Engineer: A proline in a loop, beside a strand bearing a glutamate and a phenylalanine, marks this site on a carboxypeptidase regulatory-like domain-containing protein from Bacteroidota. The binder is an antibody Fv.

Target: MMNKYAVIFLVTLLPLFSCKKIEGEGGRSTIVGKVFMSDKSGNNQGEYFIPDYDVFIIYGEENDIYDEDMKTNFDGSFEFKNLREGTYTIYSYSEVSTNPSGLEPVFKTVTIGKKETVDIGTIEVSK

Starting design: VH: QVQLQQSGTELVMPGASVKMSCKASGYTFTDAYMHWVKQRPGQGLEWIGSINPGNGEISHNEKFKGKATLTVDESSSTAYMQLSSLTSEDSAVYFCSRSDKIMLAMQYWGQGTSVTVSS VL: DIVLTQSPAILSVSPGERVSFSCRASQNVSQSLHWYQQRTNESPRLIIKYASLKVSGIPSRFSGSGSGTDFTLSINSVESEDIADYYCQQSHSDPSTFGGGTKLELK

Predicted structure:
């Protein structure tokens, strides 16, 4: 992984060739949202904000692997704190019986500024 | 660096079988799915199936059930596909490709194995 | 099986023009629709995943949009290296299926 920020006195030439990725922890911004489940499986059908469910964040748009994860709270909410400004991609997953993994990601991409809380709304997943 | 190296060109007779290989390197073989894709000359792409090298589970296109058999050898990080009862319809380039187990887009591809079924 | 219909079959454009490729799914595939580029005598190359997500190493002139059944791949300023066949592929439901392809050529 490339260096995420310039270190002025340790590597004085790095600021001139800075990494393009500024996203990550170290700021004061927050992304919040909720995960909504449409459960169409068998006998346990229902629609609800799902607790204790995986949510993943990618710092930027080009990474193939998530940078951090968390579980949704009791009310289905999630919160990624202490973020620098930039563009972030958040996802959770649907359960699907007809693909190889049994899982299908659902994405939302957001651009955030400094010192703000951005509500990206609801990631809608199903099973 | 992820690499998928496929076995070489096959010239085979109708009715025979062929087994081709796809050797993986640059990642942990059991952490990803291996897919197989058919492309007939001048035509598009057709998904044959995939295998989970970690447990041997196979997802396959029903069209290829009985035609294609997918296996892996974990110790050599190699996936195999055997095509049986070959006909001219099986003349094609066959690609292996790798996806993550959740992110199912096929990011890494082998160079292809050409199979020609002669009459 | 989910059928992916790509249109048009052939796109002829001048360098620098914006071009769009259409892929329509016969059933809802959510965001699980991916775009591949295939140059003559090469393996397919993933260029957009999950409808709109960027792939490392792919020029920024490529973008994707859509969800459900209607999807678009766009090149905002075509370059000569973009001459290739373009395929969409769904991974929502087995069997995974590809569209029939759109050939991009320069005038």
């Amino acid at each position: 992984m490339m260096n995420k920020y310039a270190v002025i006195f340790l590597v004085t030439l790095l600021p001139l060739f800075s990494c393009k990725k500024i996203e990550g922890e170290g700021g004061r911004s927050t992304i919040v949202g909720k995960v909504f489940m449409s459960d169409k499986s068998g006998n346990n059908q229902g629609e609800y904000f799902i607790p204790d469910y995986d949510v993943f964040i990618i710092y930027g748009e080009e990474n193939d692997i998530y940078d951090e994860d968390m579980k949704t709270n009791f009310d289905g909410s999630f919160e990624f704190k202490n973020l620098r400004e930039g563009t972030y991609t958040i996802y959770s997953y649907s359960e699907v019986s007809t693909n190889p993994s049994g899982l299908e990601p659902v994405f939302k991409t957001v651009t955030i500024g400094k010192k703000e809380t951005v509500d990206i709304g609801t990631i809608e997943v199903s099973k | 660096q992820v690499q998928l190296q496929q076995s070489g060109t096959e010239l085979v007779m109708p009715g025979a079988s062929v087994k081709m290989s796809c050797k993986a390197s640059g990642y942990t073989f059991t952490d990803a799915y291996m897919h197989w894709v058919k492309q007939r000359p001048g035509q598009g792409l057709e998904w044959i199936g995939s295998i989970n090298p970690g447990n041997g589970e196979i997802s396959h296109n029903e069209k290829f059930k009985g035609k294609a058999t997918l296996t892996v050898d974990e110790s050599s990080s190699t996936a195999y596909m055997q095509l049986s009862s070959l006909t001219s319809e099986d003349s094609a380039v066959y690609f292996c490709s790798r996806s993550d187990k959740i992110m199912l887009a096929m990011q890494y591809w082998g160079q292809g194995t050409s199979v020609t079924v002669s009459s | 099986d989910i059928v992916l219909t790509q249109s048009p079959a052939i796109l002829s454009v001048s360098p620098g023009e914006r071009v769009s490729f259409s892929c329509r799914a016969s059933q809802n595939v959510s965001q699980s629709l991916h775009w591949y580029q295939q140059r003559t005598n090469e393996s397919p190359r993933l260029i957009i995943k999950y409808a709109s997500l960027k792939v490392s190493g792919i020029p920024s002139r490529f973008s994707g949009s859509g969800s459900g059944t209607d999807f678009t791949l766009s090149i905002n300023s075509v370059e000569s290296e973009d001459i290739a066949d373009y395929y969409c592929q769904q991974s929502h439901s087995d069997p995974s299926t590809f569209g029939g392809g759109t050939k991009l050529e320069l005038k």

How should I read the results?

Analyst: Every structure and binding effect here is a model prediction, not an experimental finding. H: and L: mark the binder's heavy and light chains, and unprefixed residues are the target's. Numbering is sequential along each chain, not by an antibody scheme. Each trial edits the incumbent, the best design so far, and is compared with it.

Engineer: What does L:S96F do in CDR-L3?

Analyst: It scores level with the starting design, which stays. L:Ser96 has no lasting target contact, whereas phenylalanine reaches Pro100, and H:Ile102 picks up Phe56 and Tyr93. However, H:Tyr33 leaves Pro100, and H:Met103 and L:Gln31 lose contacts with Phe107. Gains and losses seem to cancel.

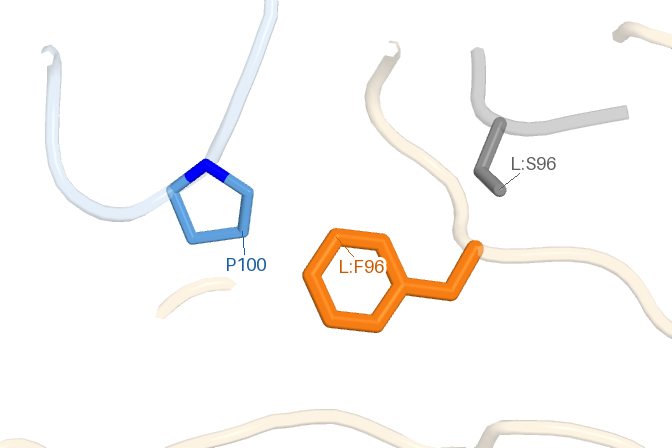
L:S96F beside Pro100, with the old side chain gray, the new one orange and the target blue. These views use one predicted model apiece and draw its polar contacts as dashes; the text goes by what most predictions agree on, which may be fewer bonds.

Engineer: And L:D94W, in the same loop?

Analyst: That scores far below the incumbent. L:Asp94 makes a backbone-to-backbone hydrogen bond with Thr98 and rests against Thr98 and Asn99. Tryptophan trades these for Pro100, and the binder shifts, breaking heavy-chain contacts with Pro100, Ser101 and Tyr91. Its double ring may be too bulky.

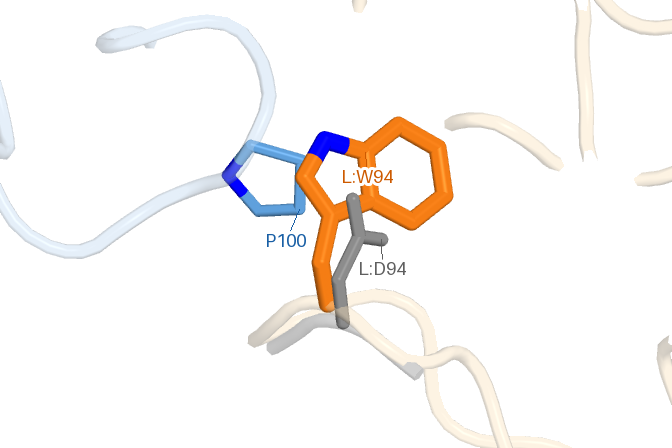
L:D94W near Pro100, with the old binder laid onto the new pose.

Engineer: What about L:Y50D in CDR-L2?

Analyst: It falls far below the incumbent. L:Tyr50 lies against Pro105 and Phe107, and with aspartate the binder has no reliable predicted placement. A short, charged side chain is probably a poor replacement for a ring on this nonpolar patch.

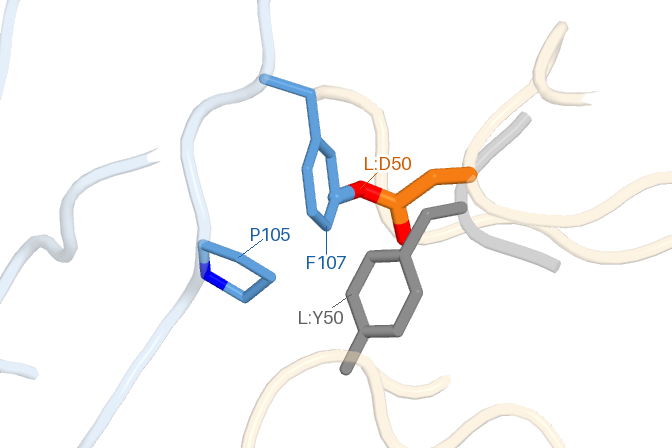
L:Y50D with Pro105 and Phe107.

Engineer: How does L:D94F fare?

Analyst: It scores above the incumbent and replaces it. Phenylalanine keeps the backbone bond to Thr98 and nestles against Asn99 and Pro100. H:Ile102 gains Tyr93, though H:Lys101 loses its backbone hydrogen bond to Ser101. Aromatic rings suit proline, and this one apparently fits where tryptophan cannot.

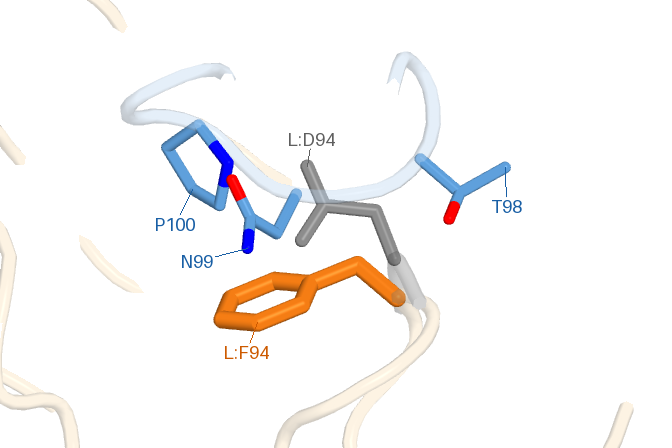
L:D94F with Thr98, Asn99 and Pro100.

Engineer: What happens with H:Y33D in CDR-H1?

Analyst: The design scores below the incumbent. H:Tyr33 leans on Pro100, while aspartate makes no persistent contact, likely because it lacks the ring's reach and flat surface.

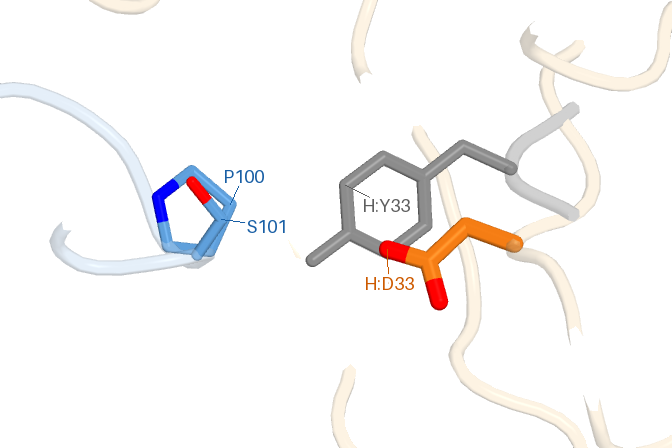
H:Y33D with Pro100 and Ser101.

Engineer: And L:S32N in CDR-L1?

Analyst: Far below the incumbent. L:Ser32 hydrogen-bonds to Glu104, but asparagine only grazes it and Asn99. L:Ser30 bonds to Glu104 instead, while L:Gln31 loses Phe107 and H:Met103 loses Tyr91. The larger side chain seems to disturb its surroundings.

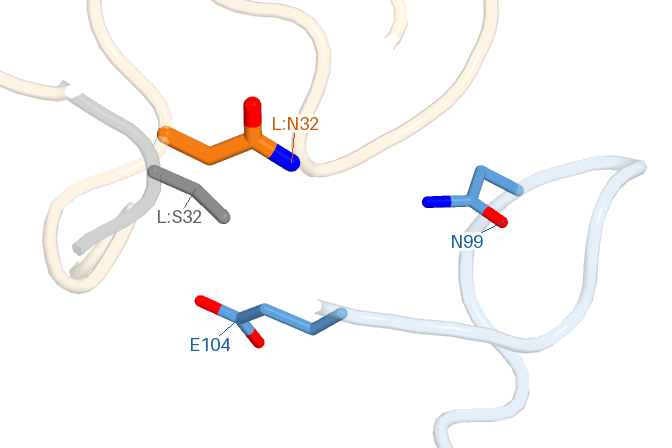
L:S32N with Asn99 and Glu104.

Engineer: Where does L:H92N, in CDR-L3, land?

Analyst: It too scores far below the incumbent. L:His92 bonds to Thr98 through the backbone, and both touches and hydrogen-bonds to Glu104. Asparagine engages Thr98 but releases Glu104. The binder moves, and heavy-chain contacts with Pro100, Tyr91 and Phe107 disappear, suggesting that histidine helps set the orientation.

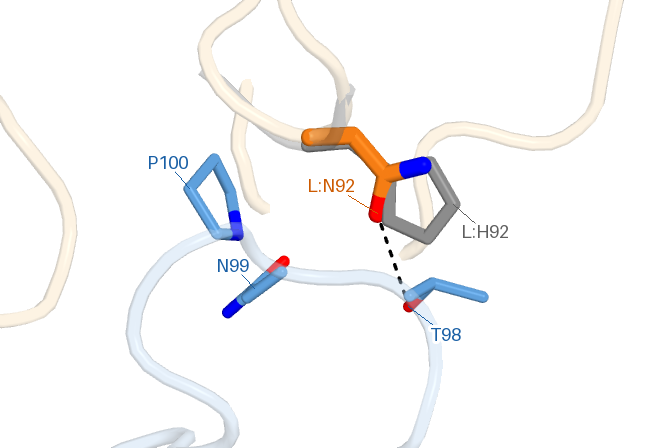
L:H92N with Thr98, Asn99 and Pro100, the old binder laid onto the new pose.

Engineer: And L:H92E at that position?

Analyst: Glutamate scores far below the incumbent, and the predicted placement becomes uncertain. Repulsion from Glu104 is plausible, but neutral asparagine also fares badly, so losing histidine's hydrogen-bonding ring may be the shared cause.

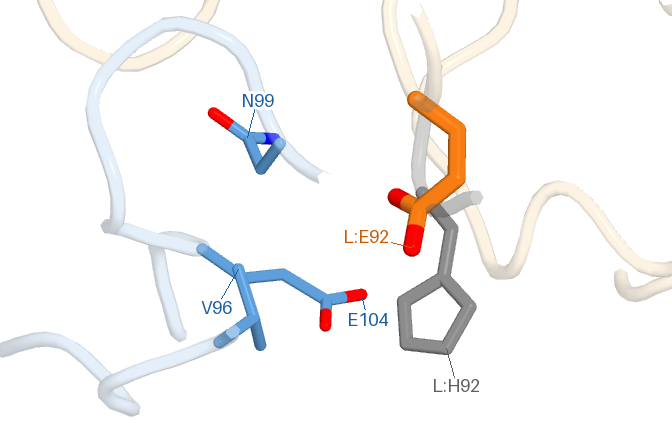
L:H92E with Val96, Asn99 and Glu104.

Engineer: What does H:S59G do in CDR-H2?

Analyst: It scores below the incumbent. H:Ser59 just brushes Pro100, and glycine has no stable contact. So faint a touch hardly explains the drop, though added backbone flexibility might contribute.

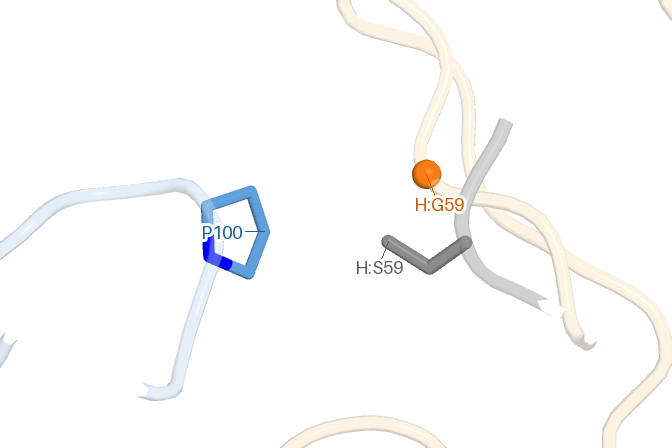
H:S59G near Pro100.

Engineer: How about H:I102R in CDR-H3?

Analyst: This scores above the incumbent and is carried forward. Arginine lies against Tyr93 and Leu103 as isoleucine does, presumably using its long hydrocarbon stem, and shows no salt bridge. H:Tyr33 now touches Ser101, and H:Lys101 recovers its backbone bond there, so the benefit may be indirect.

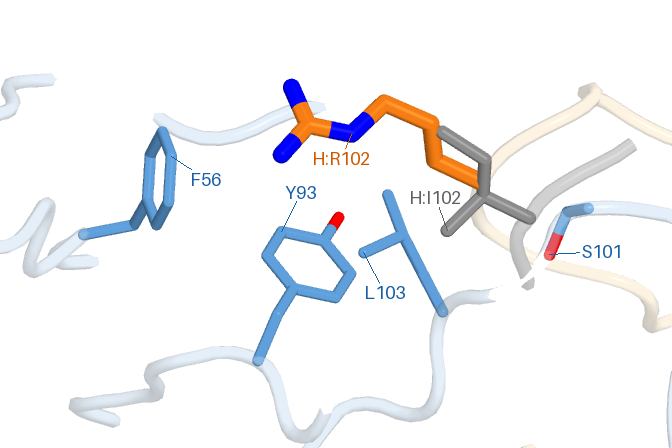
H:I102R with Phe56, Tyr93, Ser101 and Leu103.

Engineer: And L:S30H in CDR-L1?

Analyst: Scoring above the incumbent, it takes over. L:Ser30 only skims Glu104, while histidine presses against it and forms a hydrogen bond. The longer side chain likely brings a donor within reach of the carboxylate.

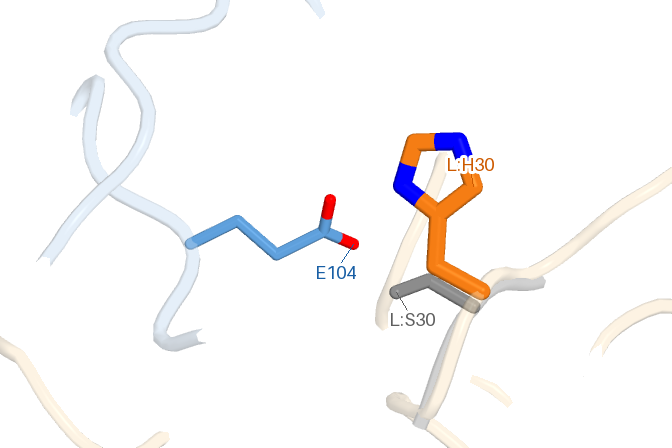
L:S30H beside Glu104.

Engineer: What does L:Y50D do on this incumbent?

Analyst: Again it scores far below. Aspartate touches Phe107 but gives up tyrosine's contact with Pro105. L:Lys54 loses a backbone bond with Asn63, while H:Gln107 gains a hydrogen bond to Asp64. The edits adopted so far do not appear to make the ring dispensable.

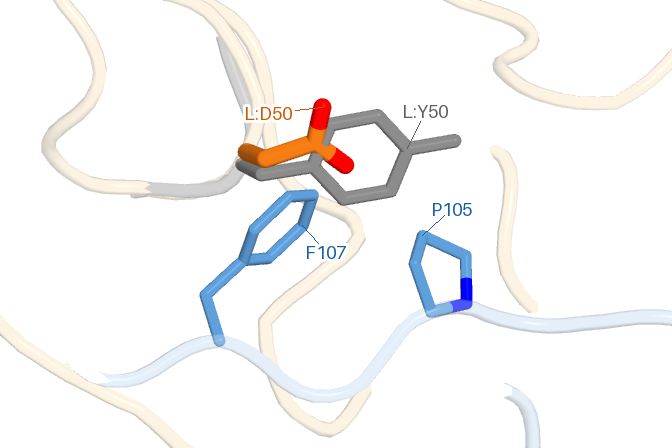
L:Y50D with Pro105 and Phe107.

Engineer: What about H:Y33F?

Analyst: It scores about even with the incumbent, so tyrosine stays. Phenylalanine keeps the contacts with Pro100 and Ser101 but drops the hydrogen bond to Pro100's backbone. Taken with the aspartate trial, this suggests the ring matters more than the hydroxyl.

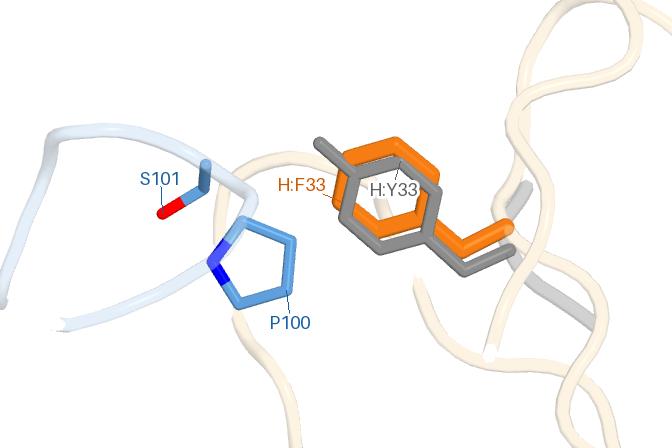
H:Y33F with Pro100 and Ser101.

Engineer: And L:S32T?

Analyst: Threonine scores below the incumbent. It retains serine's hydrogen bond to Glu104, and H:Gln107 gains one to Asp64, so the contacts don't explain the decline. Tight space would fit both this and the asparagine result.

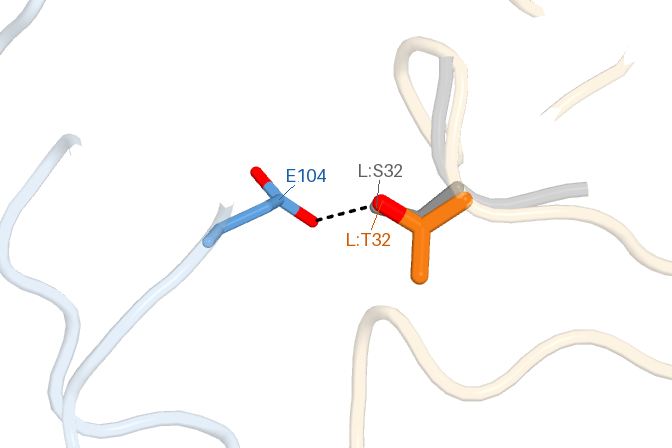
L:S32T beside Glu104.

Engineer: How does the framework edit L:K49S fare?

Analyst: It roughly ties with the incumbent and is not kept. L:Lys49 touches Asn63 and hydrogen-bonds to its backbone. Serine also touches and bonds to Asn63, and L:Lys54 adds a backbone bond with Glu61. The positive charge seems unnecessary here.

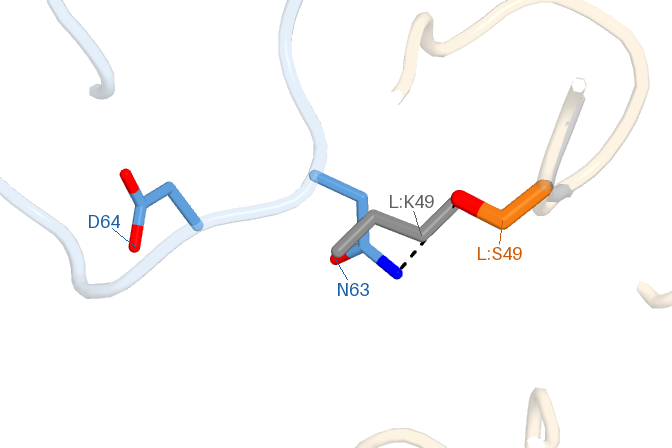
L:K49S with Asn63 and Asp64.

Engineer: What about L:L53H in CDR-L2?

Analyst: That scores far below the incumbent. L:Leu53 spans Asn63 and Phe107, whereas histidine keeps only Phe107. Farther off, H:Tyr33 loses its bond to Pro100, and both it and H:Lys101 lose contacts with Ser101. A rigid, polar ring may sit poorly here and disturb the wider interface.

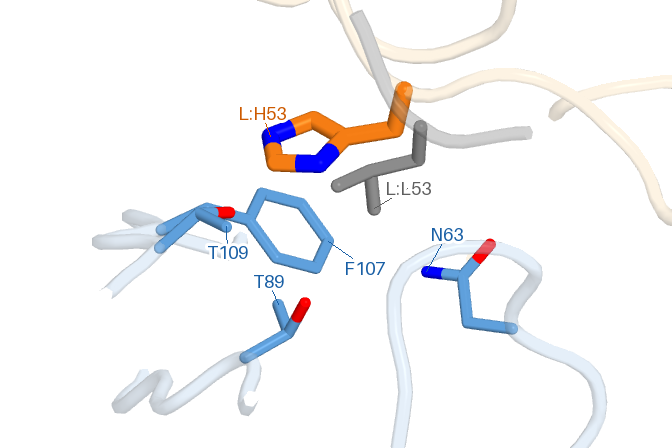
L:L53H with Asn63, Thr89, Phe107 and Thr109.

Engineer: Which design is best overall?

Analyst: The one carrying L:D94F, H:I102R and L:S30H. It scores far above the start, and its interface is confidently predicted.

Final design: VH: QVQLQQSGTELVMPGASVKMSCKASGYTFTDAYMHWVKQRPGQGLEWIGSINPGNGEISHNEKFKGKATLTVDESSSTAYMQLSSLTSEDSAVYFCSRSDKRMLAMQYWGQGTSVTVSS VL: DIVLTQSPAILSVSPGERVSFSCRASQNVHQSLHWYQQRTNESPRLIIKYASLKVSGIPSRFSGSGSGTDFTLSINSVESEDIADYYCQQSHSFPSTFGGGTKLELK

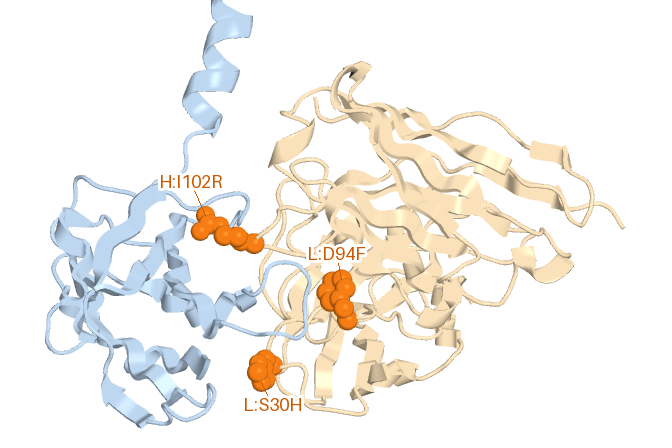
The final complex, target pale blue and binder pale orange, with side chains that differ from the start as orange spheres.

Engineer: What does this target want from a binder?

Analyst: The predictions favor single aromatic rings around Pro100, from L:Phe94 and either tyrosine or phenylalanine at H:33, with H:Ser59 retained nearby. Around Glu104 they favor hydrogen-bond donors of particular sizes: L:His30, L:His92 and the small L:Ser32. The patch around Pro105 and Phe107 suits L:Tyr50 and L:Leu53, with H:Met103 alongside, while H:Arg102 covers Tyr93 and Leu103. At L:49, lysine and serine serve about equally.

They disfavor acids at H:33, L:50 and L:92, tryptophan at L:94, histidine at L:53 and glycine at H:59. Even modest swaps, asparagine at L:92 or asparagine or threonine at L:32, are predicted to cost binding.